# Tuning an antibody Fv against ribosomal protein L18

The starting design is an antibody Fv that sits across loops and adjoining helices of 50S ribosomal protein L18 from Trebouxiophyceae. All structures and outcomes here are computed rather than measured, and real binding may differ.

Target sequence: MASVAQAGLKELQLKLFISNKYAYAQIVRASDGNILAAASTIEKGARDGLIGSAVDKSACSRVGELLAERAVGAGIDGVSWQRKQGQRYHGRVASLITSMQKSGLTLV

Starting design: VH: QVQLVESGGGVVQPGRSLRLSCASSGFTVSDYQMHWVRQPPGKGLEWVAFIFRLTGDAYYSDSVKGRFTISRDNSKNTVYLQMNSLRAEDTALYYCARNGPSGETRSYMLYWGQGTLVTVSS VL: EIVLTQSPSSLSASVQDRVTITCRASQVISIQLAWFQQKPGKAPKLLIYAADKLQSGVPSRFRGSGSGTDFTLTISSLQPEDFATYYCQQSLIVPRTFGGGTKVDIK

Structure prediction before any mutation:
Amino acid sequence: MASVAQAGLKELQLKLFISNKYAYAQIVRASDGNILAAASTIEKGARDGLIGSAVDKSACSRVGELLAERAVGAGIDGVSWQRKQGQRYHGRVASLITSMQKSGLTLV
Amino acid sequence: QVQLVESGGGVVQPGRSLRLSCASSGFTVSDYQMHWVRQPPGKGLEWVAFIFRLTGDAYYSDSVKGRFTISRDNSKNTVYLQMNSLRAEDTALYYCARNGPSGETRSYMLYWGQGTLVTVSS
Amino acid sequence: EIVLTQSPSSLSASVQDRVTITCRASQVISIQLAWFQQKPGKAPKLLIYAADKLQSGVPSRFRGSGSGTDFTLTISSLQPEDFATYYCQQSLIVPRTFGGGTKVDIK
Repeated sequence: MASVAQAGLKELQLKLFISNKYAYAQIVRASDGNILAAASTIEKGARDGLIGSAVDKSACSRVGELLAERAVGAGIDGVSWQRKQGQRYHGRVASLITSMQKSGLTLV
Repeated sequence: QVQLVESGGGVVQPGRSLRLSCASSGFTVSDYQMHWVRQPPGKGLEWVAFIFRLTGDAYYSDSVKGRFTISRDNSKNTVYLQMNSLRAEDTALYYCARNGPSGETRSYMLYWGQGTLVTVSS
Repeated sequence: EIVLTQSPSSLSASVQDRVTITCRASQVISIQLAWFQQKPGKAPKLLIYAADKLQSGVPSRFRGSGSGTDFTLTISSLQPEDFATYYCQQSLIVPRTFGGGTKVDIK
């Protein structure tokens, strides 16, 4: 009945893998390593709607949208993102995260 | 028409408790992230807490974590802020706020109530 | 936590002046910034979201700009109803944080 503790919300971790060819995002539960939702630019649905390269800002925005749609459908409201060495919050990463948040998934 | 009306403010002594209500109309509270934001007299805005729409999970600022609880009652379309162990620094006008409906406004506090004043003094 | 530093904390201006207010974030927040207007005794009103997008019903003399860490609110021709306090607010991550505010007074 009481809401989940703040630390419990951080158990759901956003992992981003963005290369010069593909973008892949997943939500992982830290306690058991299970992948609860995922999306990528190489999926048929994501690729069919793309204009330009598979990893441009538009492609990453689509990945964010798909990930959030799947996460929300699974009852997930928010995720924590542990930024990896070398990842910056701009460009393609920012496009993915912005689109994710527009679609209802919050960073905690 | 979206409307938020806060109530339950008043004067209380330090260490006491108070519950604020945000009576909402024109939308269903469980469809949106709902926030509490406070403003000490003559000072700036400080975010306090929010409640997620899907899970009902709550998140708090460090200044209130462990003492305040945000909750909602969907049958009354109302959000609450239970404030325990009140301190002088909790004196503020408390606003209830709702995020925008969709798209680019979804992450921003678009609708606000009028606020309810809480004064914590000996 | 992301700290927002507004400058100036206050200013005086005349009707039809151009007013510029800045907000600097302690971390990169890309475009996840909003501007609010607050008049005495009233709740904050959303003016600008996503750094540069004008909320419905807000006059076009208000303009937001910036990305990353440095953001600006500009009022191109100040009107009597614009004398208020302005706050920036980051919407990238919880906890949400506000700038300290900029009070715009009549000269």

Numbering runs sequentially along each chain and follows no antibody scheme. In CDR-H2, heavy-chain Phe52, Leu54 and Thr55 gather around target Asp77, while heavy-chain Gln33, Phe50 and Tyr59 meet the target's tail at Thr106 and Val108. In CDR-H3, heavy-chain Glu104 forms a salt bridge with target Lys102. The light-chain loops cover target Tyr89, Thr98, Gln101 and Leu107.

Each variant is made from, and compared with, the best design so far, called the incumbent.

## Heavy-chain F52R + D57L

With F52R + D57L in place, the binder is predicted to underperform the incumbent by far. Heavy-chain Phe52 lies against target Leu9, Asp77, Gly78, Thr106 and Val108, and heavy-chain Asp57 also meets Leu9. The variant cannot be placed reliably. A charge may suit this partly nonpolar patch poorly, though neither mutation is tested alone.

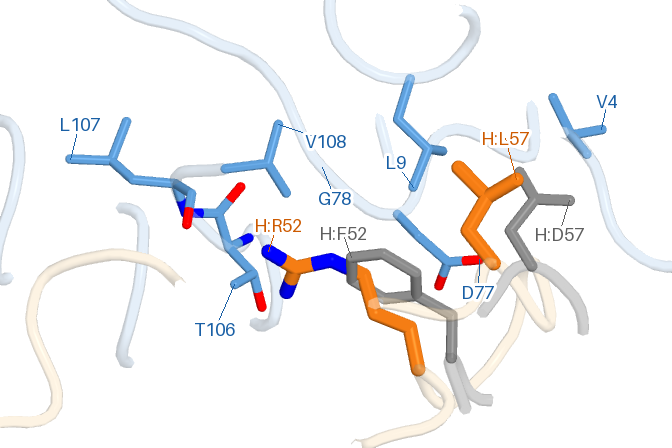
Heavy-chain F52R + D57L overlaid on the incumbent's pose, with old side chains gray, new ones orange, and target residues, including Leu9, Asp77 and Val108, blue. Each close-up shows one of several predicted models, with close polar atoms joined by dashes; the text follows the consensus of the predictions, so the two can differ.

## Heavy-chain R53W + D57F

The predicted affinity conferred by R53W + D57F falls far below the incumbent's. Heavy-chain Arg53 only grazes target Val72 and Asp77, while heavy-chain Asp57 rests on target Leu9. No dependable structure emerges; two added aromatic rings may crowd or reshape CDR-H2.

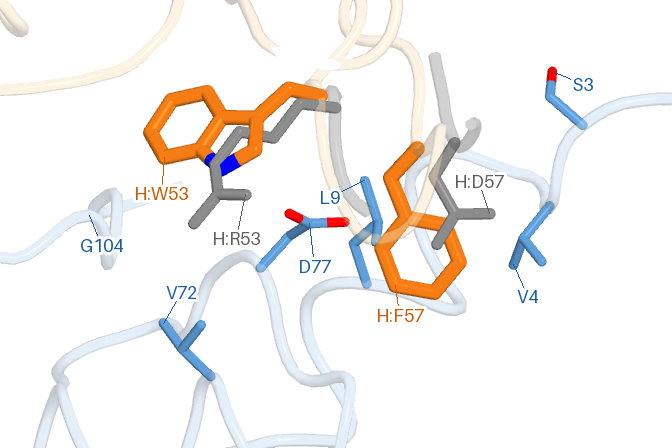
Heavy-chain R53W + D57F overlaid on the incumbent's pose, near target Leu9, Val72 and Asp77.

## Light-chain Q32L

Introduced into the binder, Q32L gives a predicted affinity that is severely compromised. Light-chain Gln32 hydrogen-bonds to target Thr98 and Gln101, which a leucine side chain cannot do. The variant's placement is uncertain, suggesting that the starting design depends on these bonds.

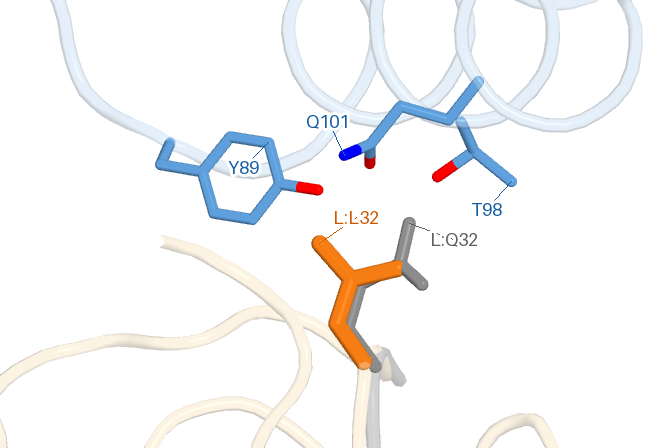
Light-chain Q32L overlaid on the incumbent's pose, near target Tyr89, Thr98 and Gln101.

## Heavy-chain T55D

With T55D, affinity for the target is expected to stay about the same. Heavy-chain Thr55 hydrogen-bonds to target Asp77, whereas the aspartate, perhaps repelled by the like charge, merely brushes target Leu12. Heavy-chain Phe50 loses target Thr106, and the salt bridge to target Lys102 breaks. These losses do not explain the even result, and the incumbent stays.

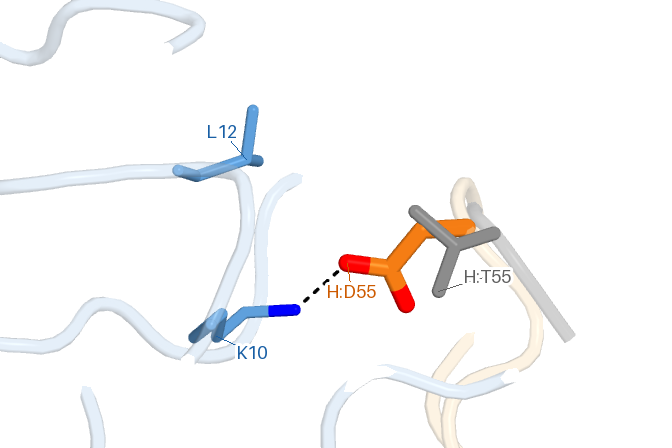
Heavy-chain T55D near target Lys10 and Leu12, with the old binder overlaid on the new pose.

## Heavy-chain Y59R + R106M

With Y59R + R106M in place, the modelled binder falls far short of the incumbent. Heavy-chain Tyr59 covers target Gln6, Leu9 and Val108, and heavy-chain Arg106 hydrogen-bonds to the backbone of target Lys102. The variant has no trustworthy pose, and losing either the ring or the bond could be responsible.

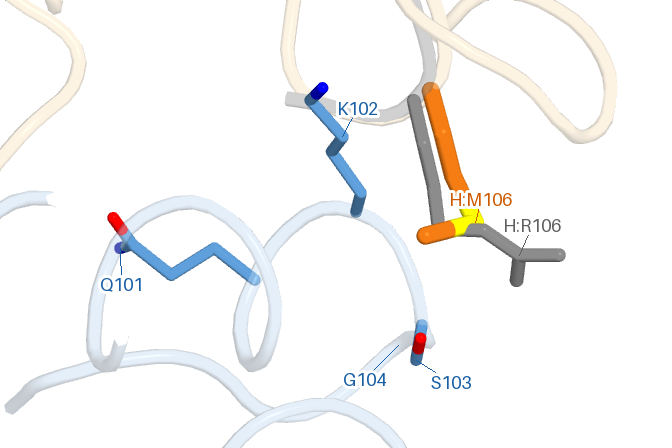
Heavy-chain R106M overlaid on the incumbent's pose, beside target Gln101 through Gly104.

## Heavy-chain D57K

The computed affinity conferred by D57K trails the incumbent's by a wide margin. Heavy-chain Asp57 lies against target Leu9; the lysine's contacts cannot be assigned. Leucine and phenylalanine here also accompany large losses, so the short acidic side chain may support the loop's shape or charge balance.

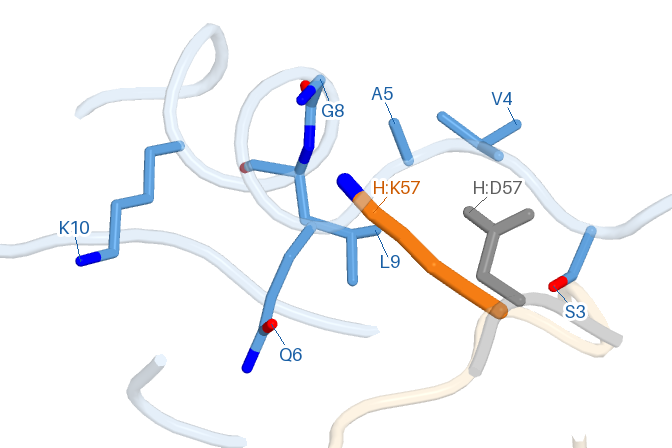
Heavy-chain D57K overlaid on the incumbent's pose, near target Gln6, Leu9 and Lys10.

## Light-chain S91A + I93T

Introduced together, S91A + I93T give an improved predicted affinity. Light-chain residue 91 skims target Gln101 before and after. Light-chain Ile93 leans on target Leu107 and Val108, whereas threonine hydrogen-bonds to the Leu107 backbone. Satisfying that polar backbone may help, although the mutations are not separated.

Elsewhere, light-chain Ile31 gains contact with target Thr98, light-chain Gln32 loses its bond to target Gln101, and heavy-chain Phe50 and Thr55 lose packing. This variant becomes the incumbent.

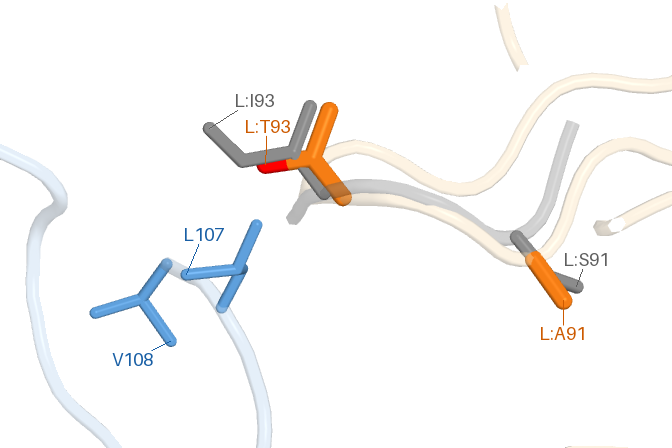
Light-chain S91A + I93T with target Leu107 and Val108.

## Heavy-chain T55S + light-chain Q32L

With T55S + Q32L, affinity is expected to decrease sharply. Heavy-chain Ser55 preserves threonine's hydrogen bonds to target Asp77. Light-chain Gln32, now bonded to target Tyr89, gives way to a leucine that only skirts target Tyr89, Thr98 and Gln101. Heavy-chain Arg106 also loses its bond to the target backbone. The missing polar contacts may contribute.

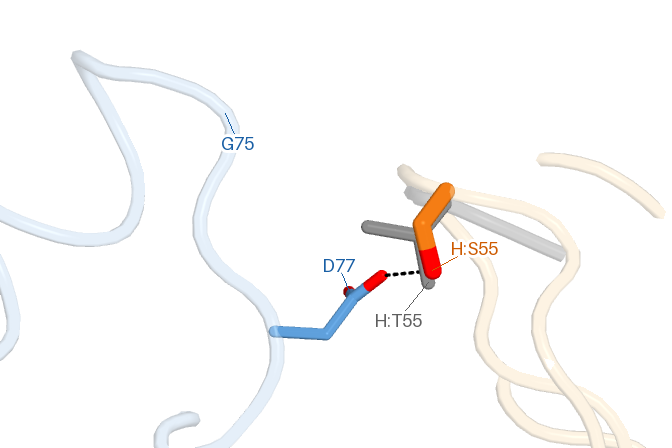
Heavy-chain T55S with target Gly75 and Asp77.

## Heavy-chain F50W + light-chain V94T

With F50W + V94T in place, the binder is predicted to do much worse than the incumbent. Heavy-chain Phe50 scarcely reaches target Thr106, and light-chain Val94 sits against target Val108. The new pose is unreliable. Tryptophan may be too bulky, or threonine's hydroxyl may spoil a nonpolar contact.

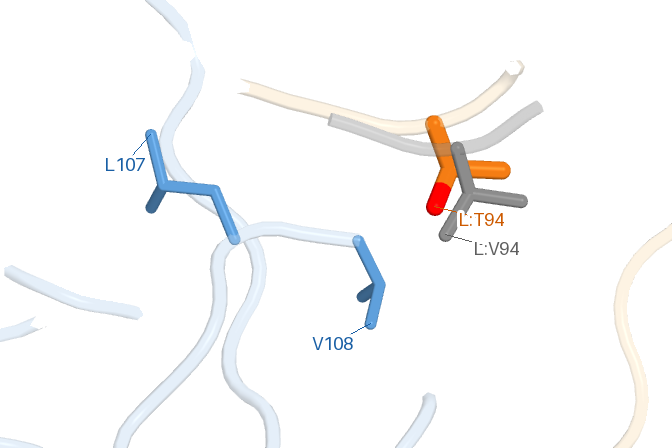
Light-chain V94T with target Leu107 and Val108.

## Heavy-chain R53N

The predicted affinity conferred by R53N lags far behind the incumbent's. Heavy-chain Arg53 makes only glancing contact with target Val72 and Asp77, and the asparagine variant finds no clear placement. Such light contacts do not explain so large a loss.

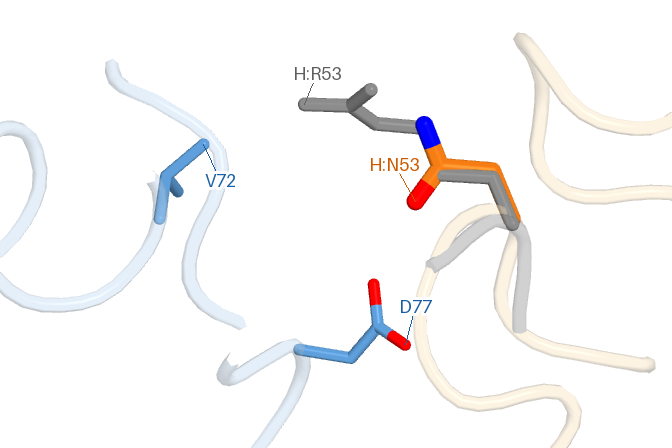
Heavy-chain R53N overlaid on the incumbent's pose, near target Val72 and Asp77.

## Heavy-chain F52L + T55S

Introduced into the binder, F52L + T55S leave the computed affinity greatly reduced. The pose moves: heavy-chain residue 52 leaves target Asp77, Gly78, Thr106 and Val108 for Glu69 and Arg70, and the backbone of heavy-chain residue 55 bonds to target Glu69 instead of Asp77. Trimming both side chains at once may loosen the hold of CDR-H2.

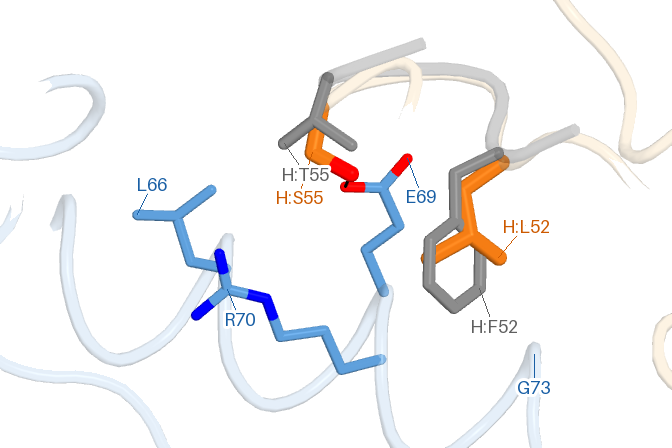
Heavy-chain F52L + T55S near target Glu69 and Arg70, with the old binder overlaid on the new pose.

## Heavy-chain R106I

With R106I, affinity is expected to hold roughly steady. Heavy-chain Arg106 bonds to the backbone of target Lys102 and touches target Ser103; isoleucine instead rests against Lys102. Nonpolar packing may offset the lost bond. The mutation is not carried forward.

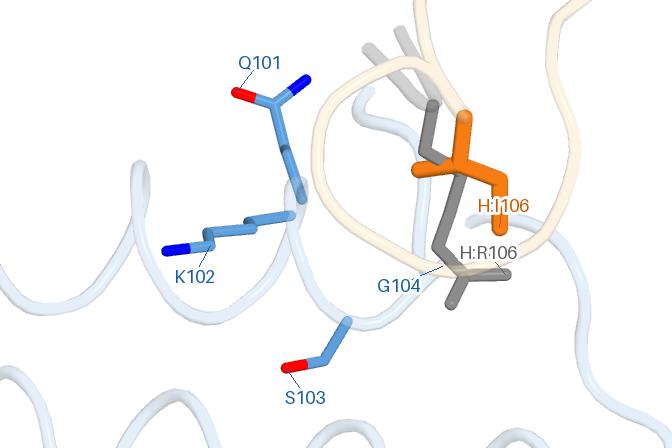
Heavy-chain R106I beside target Gln101 through Gly104.

## Heavy-chain F50Y + R106Q

With F50Y + R106Q in place, the modelled binder greatly underperforms the incumbent. Heavy-chain Tyr50, like phenylalanine, hardly meets the target. Heavy-chain Gln106 lies against target Lys102 and Gly104 without arginine's backbone bond, and light-chain Gln32 regains its bond to target Gln101. Since arginine is replaceable by isoleucine, suspicion falls on the tyrosine hydroxyl, though it is not isolated.

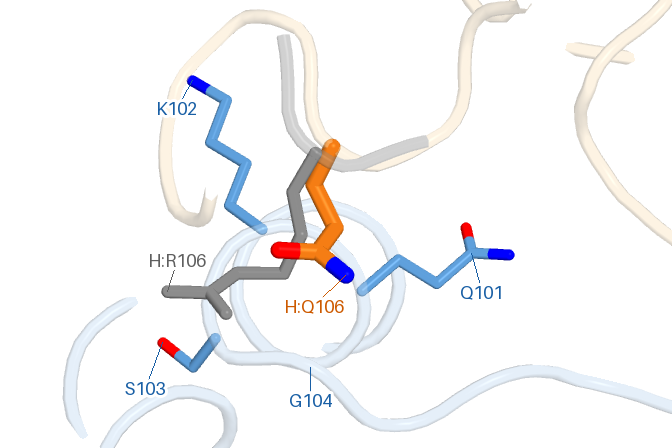
Heavy-chain R106Q beside target Gln101 through Gly104.

## Heavy-chain Y59E + light-chain T93A

The predicted affinity conferred by Y59E + T93A is far below the incumbent's. Heavy-chain Tyr59 covers target Leu9 and Val108, and light-chain Thr93 bonds to the backbone of target Leu107. The new contacts are uncertain, but a charge beside nonpolar residues and the loss of threonine's hydroxyl are both plausible costs.

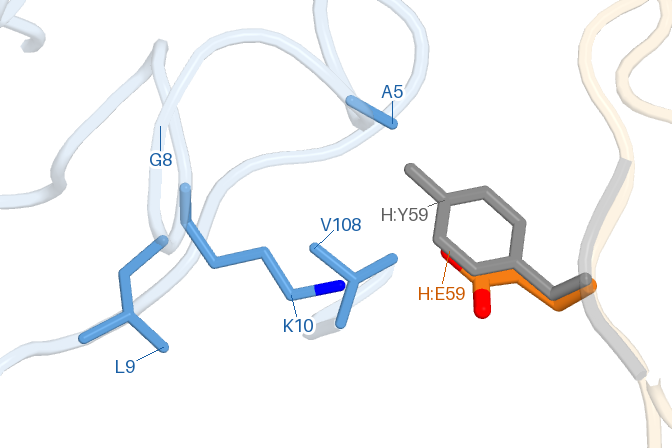
Heavy-chain Y59E with target Leu9, Lys10 and Val108.

## Heavy-chain F50Y + R106L

Introduced together, F50Y + R106L give a badly compromised predicted affinity. The binder shifts, with heavy-chain Leu106 touching target Ser103 but lacking arginine's bond to target Lys102. Heavy-chain residue 50 still only grazes target Thr106. A second loss with tyrosine strengthens the suspicion against it without settling the matter.

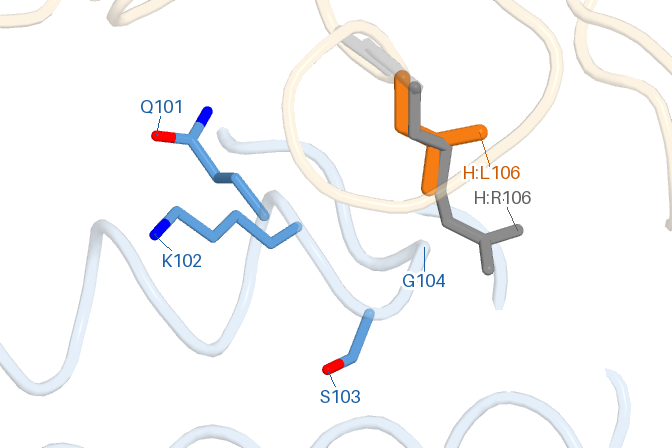
Heavy-chain R106L beside target Gln101 through Gly104.

## Heavy-chain F52K + light-chain R96L

With F52K + R96L, affinity is expected to drop steeply. Heavy-chain Phe52 spans target Asp77, Gly78, Thr106 and Val108, while light-chain Arg96 just brushes Thr106. No reliable pose results. As with F52R, a positive charge may be a poor substitute for the ring, even beside an aspartate, though R96L could contribute.

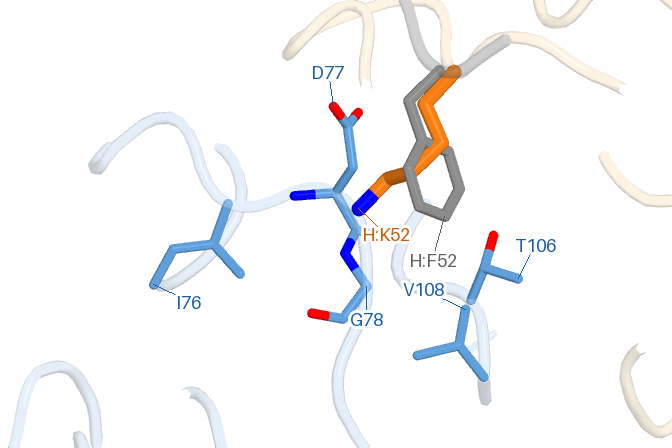
Heavy-chain F52K overlaid on the incumbent's pose, near target Asp77, Thr106 and Val108.

## Heavy-chain F52L + light-chain I31D

With F52L + I31D in place, the binder is predicted to outperform the incumbent. Heavy-chain Leu52 keeps phenylalanine's contact with target Asp77 and Thr106 but gives up Gly78 and Val108. Heavy-chain Phe50 now reaches Val108, the heavy-chain Arg53 backbone bonds to Asp77, and heavy-chain Tyr59 leaves target Leu9. Light-chain Asp31 retains little of isoleucine's contact with target Thr98.

The smaller leucine may let CDR-H2 settle when heavy-chain Thr55 is retained, or the new acid may favor the region around target Lys102. Both mutations pass into the new incumbent.

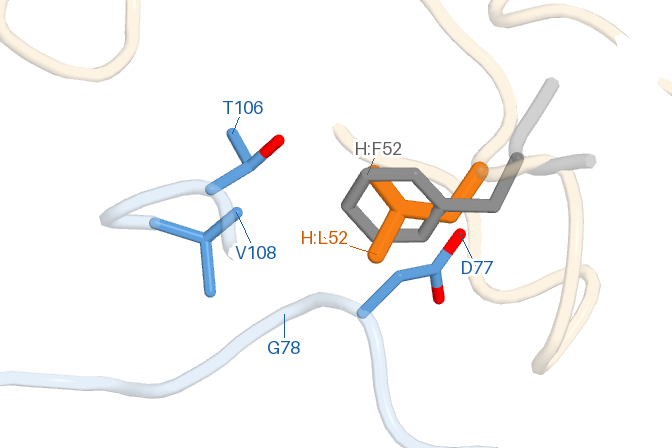
Heavy-chain F52L with target Asp77, Gly78, Thr106 and Val108.

## Light-chain Q32L

The predicted affinity conferred by Q32L now exceeds that of the incumbent. Light-chain Gln32 has only marginal contact here with target Tyr89, Thr98 and Gln101; leucine likewise skims these, along with Lys102. Light-chain Ser30, however, gains hydrogen bonds to target Tyr89 and Thr98 and nestles against Thr98.

In both earlier Q32L variants, glutamine has hydrogen bonding to lose. Here it has none, so leucine plausibly costs little and lets its neighbor engage. The mutation is kept.

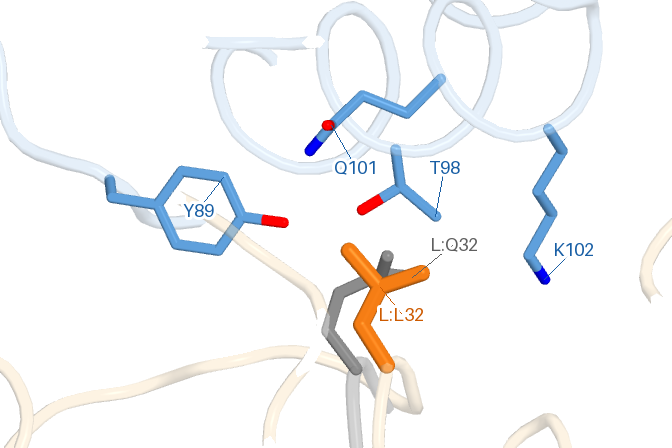
Light-chain Q32L with target Tyr89, Thr98, Gln101 and Lys102.

## Heavy-chain F52L + light-chain I31D + Q32L + S91A + I93T

The best design overall carries these mutations and is predicted to bind far better than the start. Its confidently modelled interface includes a salt bridge from light-chain Asp31 to target Lys102.

Final design: VH: QVQLVESGGGVVQPGRSLRLSCASSGFTVSDYQMHWVRQPPGKGLEWVAFILRLTGDAYYSDSVKGRFTISRDNSKNTVYLQMNSLRAEDTALYYCARNGPSGETRSYMLYWGQGTLVTVSS VL: EIVLTQSPSSLSASVQDRVTITCRASQVISDLLAWFQQKPGKAPKLLIYAADKLQSGVPSRFRGSGSGTDFTLTISSLQPEDFATYYCQQALTVPRTFGGGTKVDIK

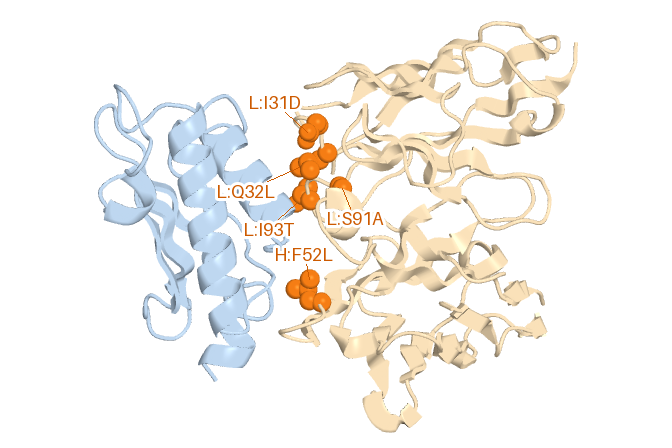
The whole final complex, with the target pale blue, the binder pale orange and side chains that differ from the start as orange spheres.

## What this target wants

Around target Asp77, the predictions favor backbone hydrogen bonds from heavy-chain Arg53, Leu54 and Thr55, with nonpolar side chains at heavy-chain 52 and 54. At the target's tail, they favor polar heavy-chain Gln33 against Thr106, and hydrophobic cover for Val108 from heavy-chain Phe50 and Tyr59 and light-chain Val94. Light-chain Ala91 and Thr93 are favored as a pair.

Target Lys102 takes acidic partners, heavy-chain Glu104 and light-chain Asp31. Target Tyr89 takes nonpolar light-chain Val28 and Leu92, with small, polar light-chain Ser30 bonding to both it and target Thr98. Leucine at light-chain 32 is favored only in the background where glutamine no longer hydrogen-bonds.

The predictions argue against lysine at heavy-chain 57 and asparagine at heavy-chain 53, modest though the original side-chain contacts look. On the weaker evidence of paired mutations, they also disfavor charges at heavy-chain 52 or 59, larger rings at heavy-chain 50, and serine at heavy-chain 55.